The target is shikimate kinase from Bacillota.

Target sequence: MKIILIGMMGSAKSTVGRLLAAQLHCPLLDLDNMIEEQCQQAIYEIFAERGEGYFRQLEAAAMLKLAAQAGPAVISLGGGAILNSTAMDVLKDTGRVIYLRATPAHLAKRLAYSAEKRPLLLDAPDQLARLTDILALRRHIYEHYAHLILDSDNKNSAALAAEILQWCSSADALS

Starting minibinder sequence: MDEEFIRELKEALRVVRSEFMLIYVLDRFMEEFDDLSEEGRRQFVEALLERLKRLEEIVRREQ

Predicted complex (target, then binder):
């Protein structure tokens, strides 16, 4: 059974993923890193040279490879992977999808603090609000795929990992 | 160093033409945001806000 972590930046996916993999003695597989290693390019370089559509095809193919791999793993997905619905449906069936839910408003607050003392950025409140809108539109898709939703604001990564492990122990009794 | 990180961030943001691309760039670069100096964080936000404004203009023109 795989544990599949989804969520936006700032949701602690990377740290929680490392803790889970260590406690379960299984690999941690980061989808974005796998794509970058396969192509020997950063994702933004792939965007520049080949475009978004090509990257989405690479991402879907990598997700299907992960679904076909035998054995337990902790998988961390990039923020756009949930938009690959066919590949996500296949991958979801191999395990449990955990949504680490961070709020866009919390992210915007962190960024707003750093912009506060720059008068030439008078557009900052509007642009930060636009960013929160962009991020908020994906929440319903994360919730659609999730078997478990955990609010990650104000929780440390060890507590989140412990909650996931406890939940998986209960779910394993039913499977 | 902040300087090399910010240079890479600006290069990545320069290719962002959609909300989809923006999410991936932020996924990569936000991991180290809190590790930056105060000036590095300000430069991060300036670059991001400038790109958000540009992205809005790109979307409006293509409608």
């Amino acid at each position: 059974m795989k544990i599949i972590l989804i969520g936006m930046m700032g949701s602690a996916k990377s740290t929680v993923g490392r803790l889970l993999a260590a406690q379960l003695h299984c690999p941690l597989l980061d989808l974005d890193n796998m794509i970058e290693e396969q192509c020997q390019q950063a994702i933004y370089e792939i965007f520049a040279e080949r475009g978004e559509g090509y990257f989405r095809q690479l991402e879907a193919a990598a997700m299907l490879k992960l679904a076909a791999q035998a054995g337990p793993a902790v998988i961390s997905l990039g923020g756009g992977a949930i938009l690959n619905s066919t590949a996500m449906d296949v991958l979801k069936d191999t395990g449990r999808v955990i949504y680490l839910r961070a709020t866009p408003a919390h992210l915007a607050k962190r960024l707003a603090y750093s912009a506060e003392k720059r008068p030439l950025l008078l557009d900052a409140p509007d642009q930060l609000a636009r960013l929160t809108d962009i991020l908020a539109l994906r929440r319903h898709i994360y919730e659609h795929y999730a078997h478990l939703i955990l609010d990650s604001d104000n929780k440390n990564s060890a507590a989140l990992a412990a909650e996931i492990l406890q939940w998986c122990s209960s779910a394993d009794a039913l499977s | 160093m902040d300087e090399e990180f910010i240079r890479e961030l600006k290069e990545a943001l320069r290719v962002v033409r959609s909300e989809f691309m923006l999410i991936y760039v932020l996924d990569r670069f936000m991991e180290e945001f809190d590790d930056l100096s105060e000036e590095g964080r300000r430069q991060f936000v300036e670059a991001l806000l400038e790109r958000l404004k540009r992205l809005e203009e790109i979307v409006r023109r293509e409608q």

Every structure and effect described here came from computational prediction, and binding was never measured.

## Design 1: E56A

E56A was predicted to be neutral. Glu56, on the binder's third helix, had hydrogen-bonded to target Gln127, whereas alanine rested against target Arg130. Binder Glu19 also lost its salt bridge to that arginine. Neither polar link appeared essential, and the starting design remained the incumbent.

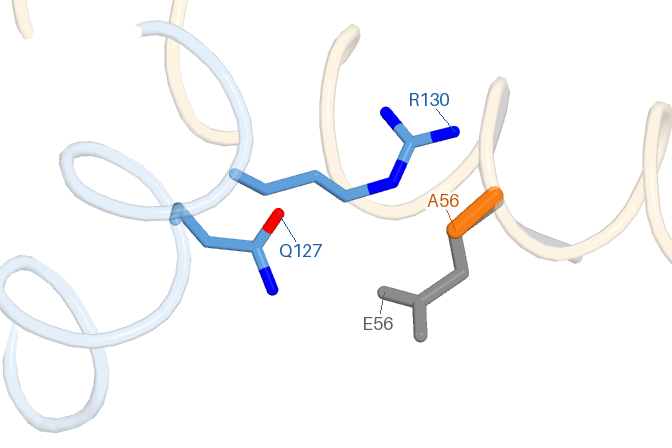
E56A with target Gln127 and Arg130, showing the old side chain in gray, the new one in orange and target residues in blue. Dashes in these pictures mark polar contacts in a single prediction; the description keeps to bonds found in a majority of the models.

## Design 2: S18R+E19A

Predicted affinity fell sharply with S18R+E19A, and the pair was discarded. In the incumbent, Ser18 in the loop before the second helix hydrogen-bonded to target Glu52, while binder Glu19 paired with target Arg130 and lay against Ile134. The variant could not be placed reliably on the target, so its contacts were unknown. Arginine may have been too bulky for the loop, or alanine may have removed useful support, but the two effects could not be separated.

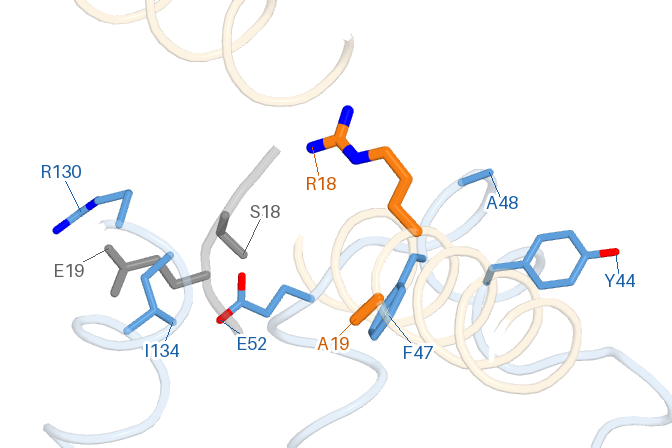
S18R+E19A laid onto the earlier design's pose, with target Tyr44, Phe47, Ala48, Glu52, Arg130 and Ile134.

## Design 3: M30W

M30W left predicted binding about the same. Met30, on the binder's second helix, sat against target Met9, Leu107 and Leu111. Tryptophan kept those neighbors and also reached target Gly10 and Arg110. The hydrophobic patch evidently had room for a large ring without rewarding it, and methionine stayed.

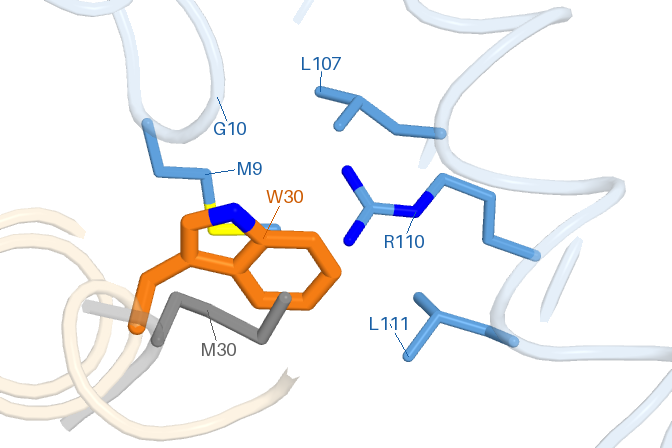
M30W with target Met9, Gly10, Leu107, Arg110 and Leu111.

## Design 4: Y24K

Y24K was predicted to stabilize the complex. Tyr24, on the binder's second helix, had lain among target Asp32, Ile43, Phe47 and Phe55, hydrogen-bonding to Glu59 and the backbone of Gly80 and Ala81. Lysine still touched both phenylalanines, but formed salt bridges with target Asp32 and Glu59 and a hydrogen bond to the Gly79 backbone. Elsewhere, binder Glu56 gained a salt bridge to target Arg130.

Lysine probably suited this pocket because its hydrocarbon stem could lie along the aromatic wall while its positive tip met the acidic residues. This design became the incumbent.

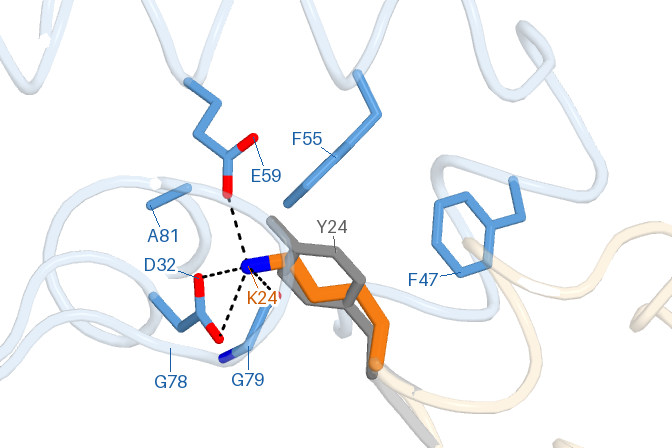
Y24K with target Asp32, Phe47, Phe55, Glu59, Gly78, Gly79 and Ala81.

## Design 5: F33Y+R54E

With F33Y+R54E, predicted binding was stronger. Phe33, on the binder's second helix, had rested on target Leu111, and tyrosine preserved that contact while its hydroxyl bonded to target Ser114. Position 54, on the third helix, had no lasting contact with the target as either arginine or glutamate. Elsewhere, binder Glu8 hydrogen-bonded to target Tyr44 and binder Glu39 paired with target Arg118, although some nonpolar contacts were lost.

The added hydroxyl offered the most direct explanation, but an indirect effect of the charge reversal could not be excluded. Both changes were carried into the new incumbent.

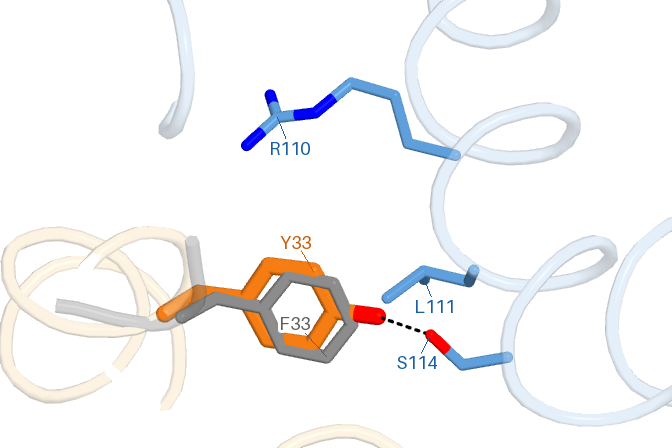
F33Y with target Arg110, Leu111 and Ser114.

## Design 6: E39D

Predicted affinity held steady with E39D. Binder Glu39 had formed a salt bridge with target Arg118, and the shorter aspartate made no persistent contact. The bond from binder Glu8 to target Tyr44 also disappeared. Both interactions seemed dispensable, and the incumbent stood.

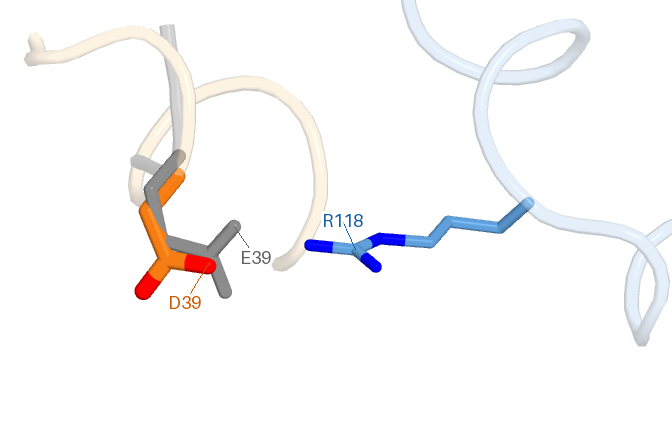
E39D with target Arg118.

## Design 7: E46W

E46W had no clear effect on predicted binding and was not kept. Glu46, on the binder's third helix, had paired with target Arg118 and touched Leu121 in the same loop. Tryptophan only lay against the arginine, which lost its contact with binder Arg42. The ring may have compensated for the salt bridge, or the bridge may have contributed little.

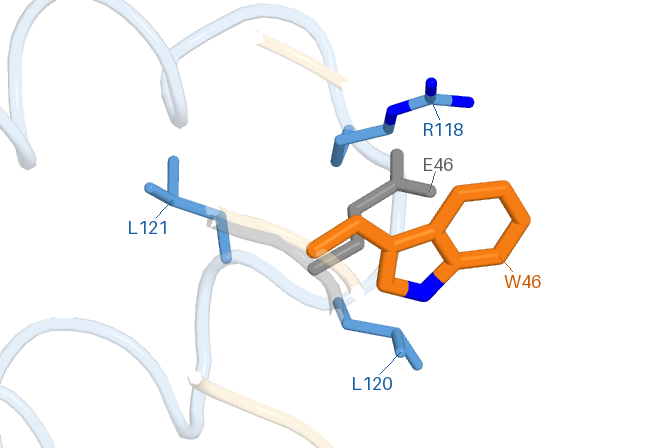
E46W with target Arg118, Leu120 and Leu121.

## Design 8: L49M

The change L49M was predicted to be neutral. Leu49, on the binder's third helix, fitted against target Leu121, Ala124, Gln127 and Leu128, and methionine retained all of these except Leu121. The site seemed to accept either a branched or a flexible hydrophobic side chain. Leucine was retained.

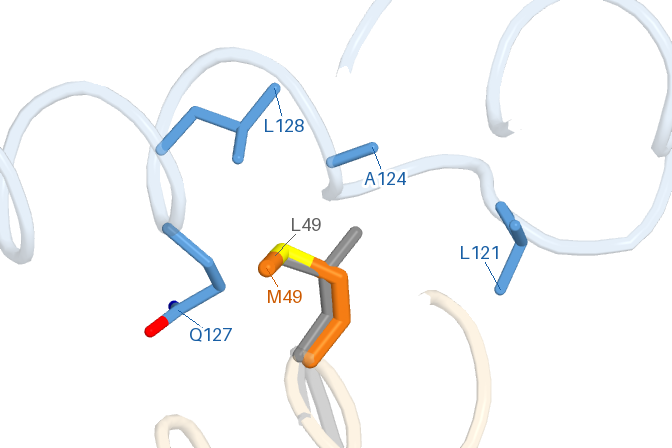
L49M with target Leu121, Ala124, Gln127 and Leu128.

## Design 9: F20Y

Predicted binding was neither stronger nor weaker with F20Y. Phe20, near the start of the binder's second helix, nestled among target Phe47, Glu52, Phe55, Arg56, Gly80 and Leu83. Tyrosine added a hydrogen bond to target Glu59 but lost Leu83, and the link from binder Glu39 to target Arg118 lapsed. Burying a hydroxyl costs it its bonds to water, which may have offset the new bond. Phenylalanine stayed.

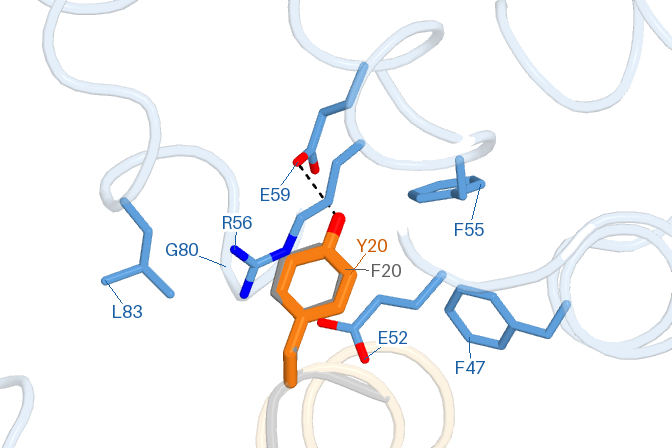
F20Y with target Phe47, Glu52, Phe55, Arg56, Glu59, Gly80 and Leu83.

## Design 10: D34E

D34E made no appreciable difference to predicted affinity. Aspartate and glutamate at this position on the binder's second helix both formed a salt bridge with target Arg110, whose flexibility probably accommodated either length. Binder Met30 picked up a contact with target Leu111, but the incumbent was unchanged.

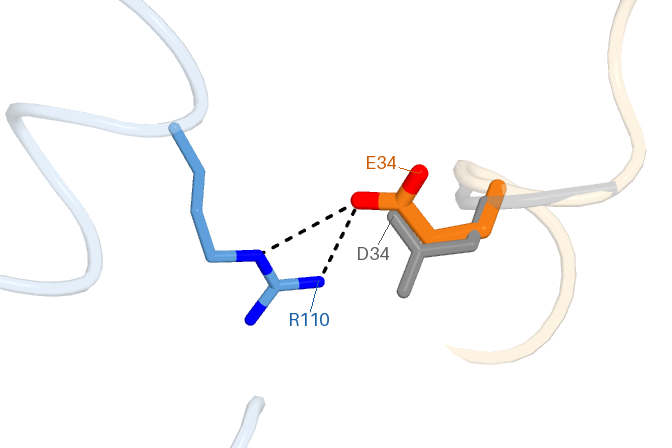
D34E with target Arg110.

## Design 11: R41A

Predicted affinity neither rose nor fell with R41A. Arg41, on the binder's third helix, only grazed target Ser114, as did alanine. The long, charged side chain appeared to add little to the interface, but removing it brought no advantage and the change was dropped.

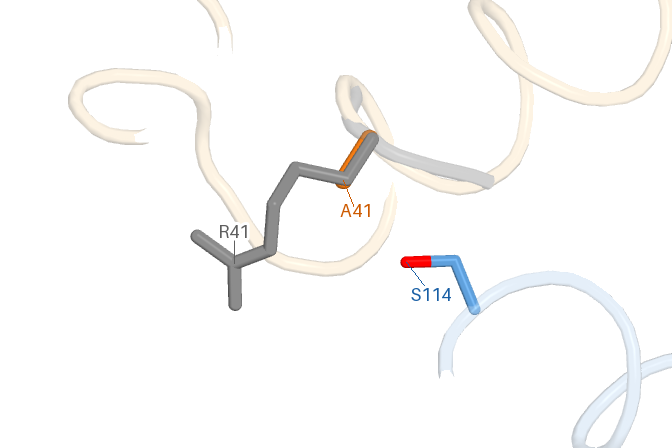
R41A with target Ser114.

## Design 12: R28I

R28I was predicted to be neutral. Arg28, on the binder's second helix, had formed salt bridges with target Asp30 and Glu36, hydrogen-bonded to Asn33, and touched Asp32 and Ile43. Isoleucine kept only Ile43. Nearby, binder Lys24 gained side-chain contact with target Asp32 and binder Leu26 met target Leu131, while contact with target Gly79 diminished.

The extensive polar network thus seemed replaceable, perhaps because charges exposed to water gain little by pairing. Arginine remained in the incumbent.

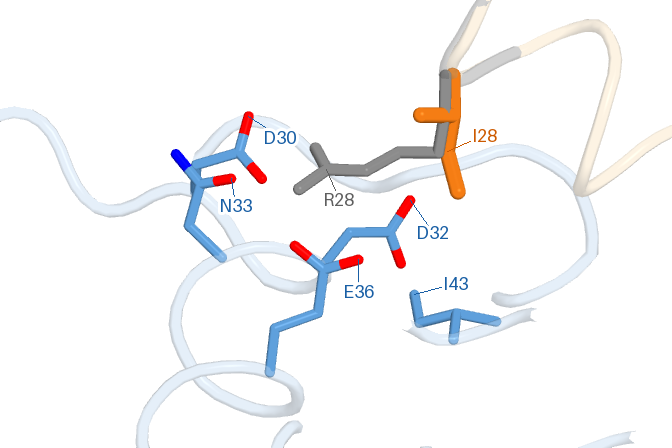
R28I with target Asp30, Asp32, Asn33, Glu36 and Ile43.

## Design 13: R28Q+Y33H

R28Q+Y33H was predicted to destabilize the complex and was rejected. Binder Gln28 touched target Ile43 and hydrogen-bonded to Glu36, but lacked arginine's salt bridges. Binder His33 stayed against target Leu111 without tyrosine's bond to Ser114. Binder Glu46 also lost its pairing with target Arg118.

Because isoleucine had been tolerated at position 28, suspicion fell more on position 33. Glutamine was not tested alone, however, so that remained an inference.

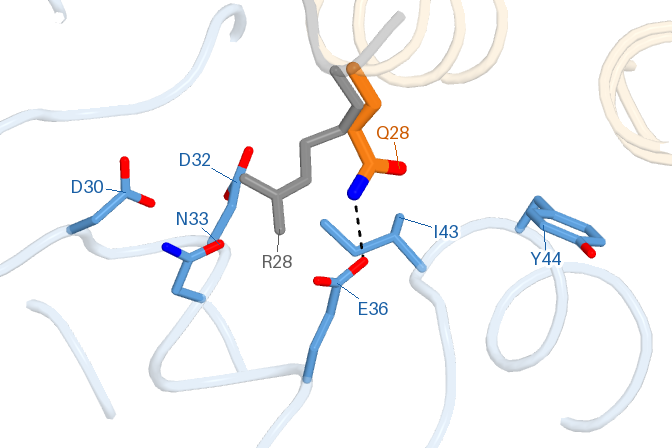
R28Q with target Asp30, Asp32, Asn33, Glu36, Ile43 and Tyr44.

## Design 14: R42A

With R42A, predicted binding stayed about level. Arg42, on the binder's third helix, lay against target Arg118, and alanine maintained contact with it. Removing a positive charge beside another might have been expected to help, but any relief was apparently small. The incumbent kept its arginine.

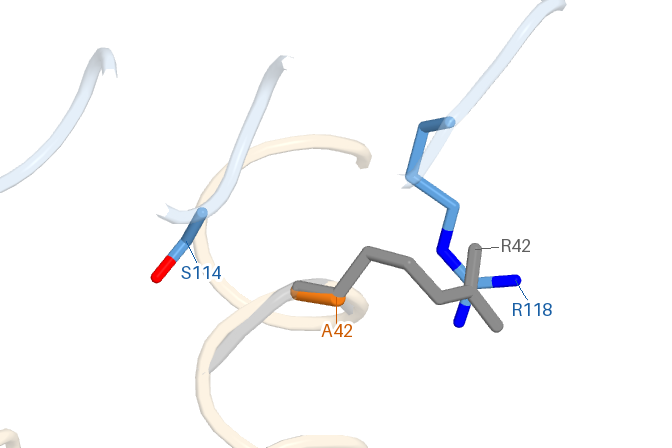
R42A with target Ser114 and Arg118.

## Design 15: V45E

Predicted affinity fell with V45E. Val45, on the binder's third helix, had rested against target Leu111 and Ala115. Glutamate still touched Leu111 and formed a hydrogen bond to target Ser114, while binder Tyr33 lost its contacts with both of those residues. The change probably put a charge on a hydrophobic surface and displaced a useful neighbor, so the new bond was a poor trade. Valine stayed.

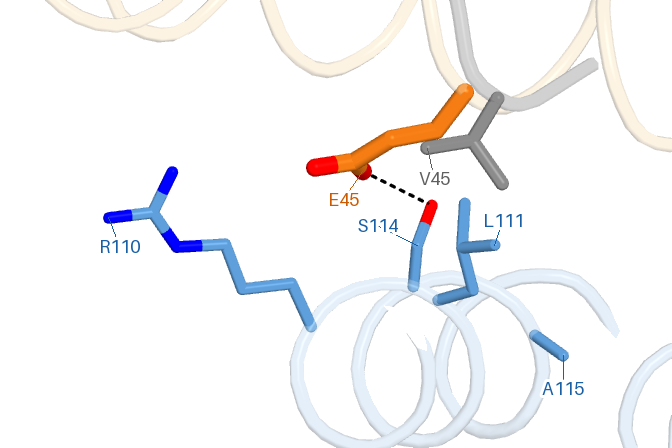
V45E with target Arg110, Leu111, Ser114 and Ala115.

## Design 16: K24E+M30A

Predicted binding was weaker with K24E+M30A, and neither change was kept. Binder Glu24 still touched target Phe47 and Phe55 and bonded to the Gly80 backbone, but it placed a negative charge beside target Asp32 and Glu59, where lysine had formed salt bridges. Binder Ala30 retained methionine's contact with target Met9.

Repulsion in the acidic pocket was the likeliest cause, consistent with the earlier gain from lysine. The smaller side chain at position 30 may also have contributed.

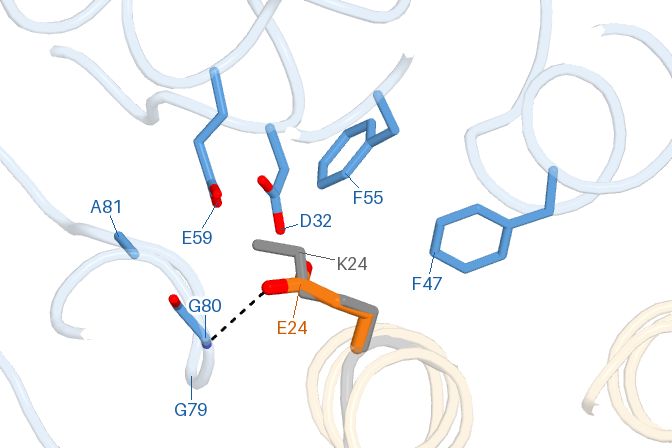
K24E with target Asp32, Phe47, Phe55, Glu59, Gly79, Gly80 and Ala81.

## Design 17: R42W

R42W was predicted to be neither beneficial nor deleterious. Tryptophan lay against target Arg118 as the binder's arginine had, while neighboring binder Glu46 lost its contacts with target Arg118 and Leu121. With arginine, alanine and tryptophan all faring alike, position 42 appeared permissive. The incumbent stood.

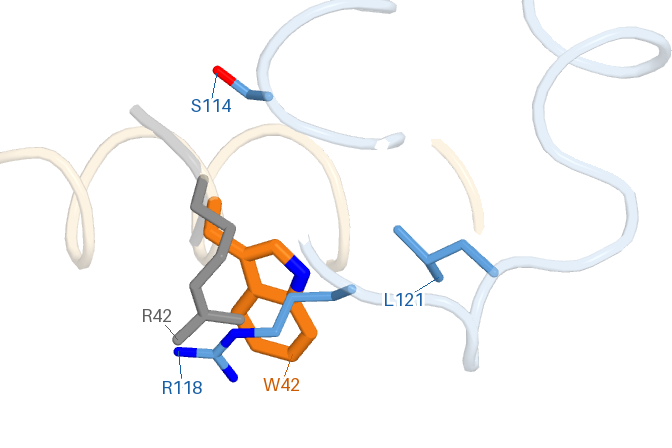
R42W with target Ser114, Arg118 and Leu121.

## Design 18: E19I+Y33F

The pair E19I+Y33F was predicted to be deleterious and was set aside. Binder Glu19 had touched target Ile134 and, in the incumbent, paired with Arg138, whereas isoleucine kept only the Ile134 contact. Binder Phe33 remained on target Leu111 but could not hydrogen-bond to Ser114. Binder Phe20 also lost contact with target Leu83.

The result again fitted a role for the Tyr33 hydroxyl, although the lost salt bridge at position 19 could equally have been responsible.

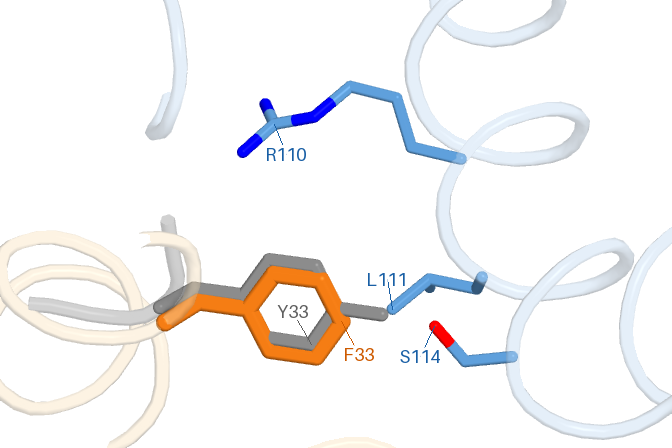
Y33F with target Arg110, Leu111 and Ser114.

## Design 19: L22Y

Predicted affinity rose with L22Y, and this design became the incumbent. Leu22, on the binder's second helix, had only brushed target Leu131 and Ile134, and tyrosine made just a glancing contact with Leu131. Its own contacts therefore did not explain the gain.

Further along the helix, binder Leu26 met target Leu131, binder Asp27 met target Met9, and binder Met30 regained target Leu107. Binder Ile23 and Lys24 lost some contact with target Gly79, and binder Asp27 lost a salt bridge to target Lys13. The ring may have shifted how the helix was seated.

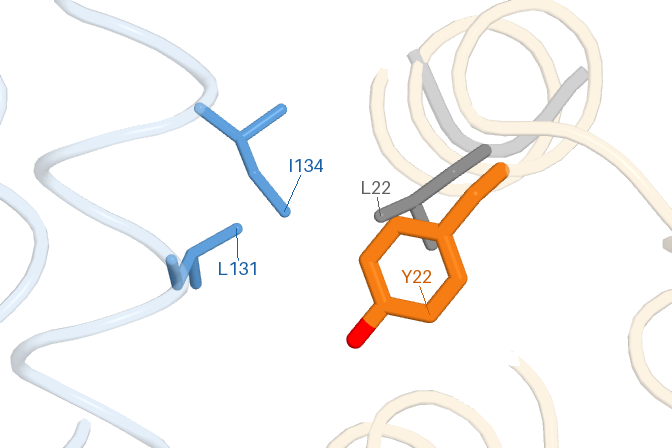
L22Y with target Leu131 and Ile134.

## What the predictions favor

The best design overall carried L22Y+Y24K+F33Y+R54E. Its predicted binding was much stronger than that of the starting design, and its interface was modelled with confidence.

Final sequence: MDEEFIRELKEALRVVRSEFMYIKVLDRFMEEYDDLSEEGRRQFVEALLERLKELEEIVRREQ

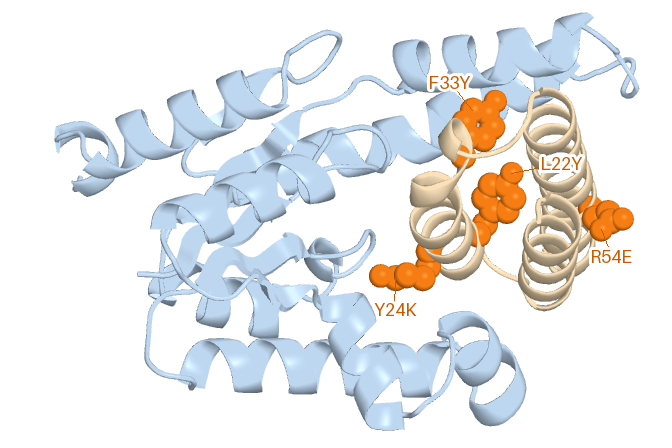
The whole final complex, with the target in pale blue, the binder in pale orange and side chains that differ from the start as orange spheres.

The binder's second helix carried the core of the interface. The clearest preference was at position 24, where the predictions favored lysine, with its stem against target Phe47 and Phe55 and its charge between target Asp32 and Glu59. Tyrosine was also favored at binder position 22, for reasons that remained uncertain. At binder position 33, the evidence pointed to tyrosine resting on target Leu111 and bonding to Ser114. Every design that lost this bond after it appeared had weaker predicted binding, though none isolated its contribution.

Hydrophobic side chains supported these positions. Binder position 20 accepted either aromatic residue tried beside target Phe47 and Phe55, position 30 took methionine or tryptophan near target Met9 and Leu111, and position 49 took leucine or methionine near target Leu128. Position 45 favored nonpolar valine over glutamate. On the binder's first helix, Ala12 and Val15 covered target Tyr44, Phe47 and Ala48, but were never varied.

Binder positions 28, 34, 39, 41, 42, 46 and 56 each tolerated at least one substitution, and several of their salt bridges could be lost at no clear predicted cost. The predictions argued against an acidic residue at binder position 45 and, less directly, at position 24. They also counselled caution at binder Ser18 and Glu19, since both designs that altered this region lost predicted affinity. Overall, they favored a positive charge in the target's acidic pocket, hydrophobic cover around target Leu111 and, probably, a tyrosine hydroxyl within reach of target Ser114.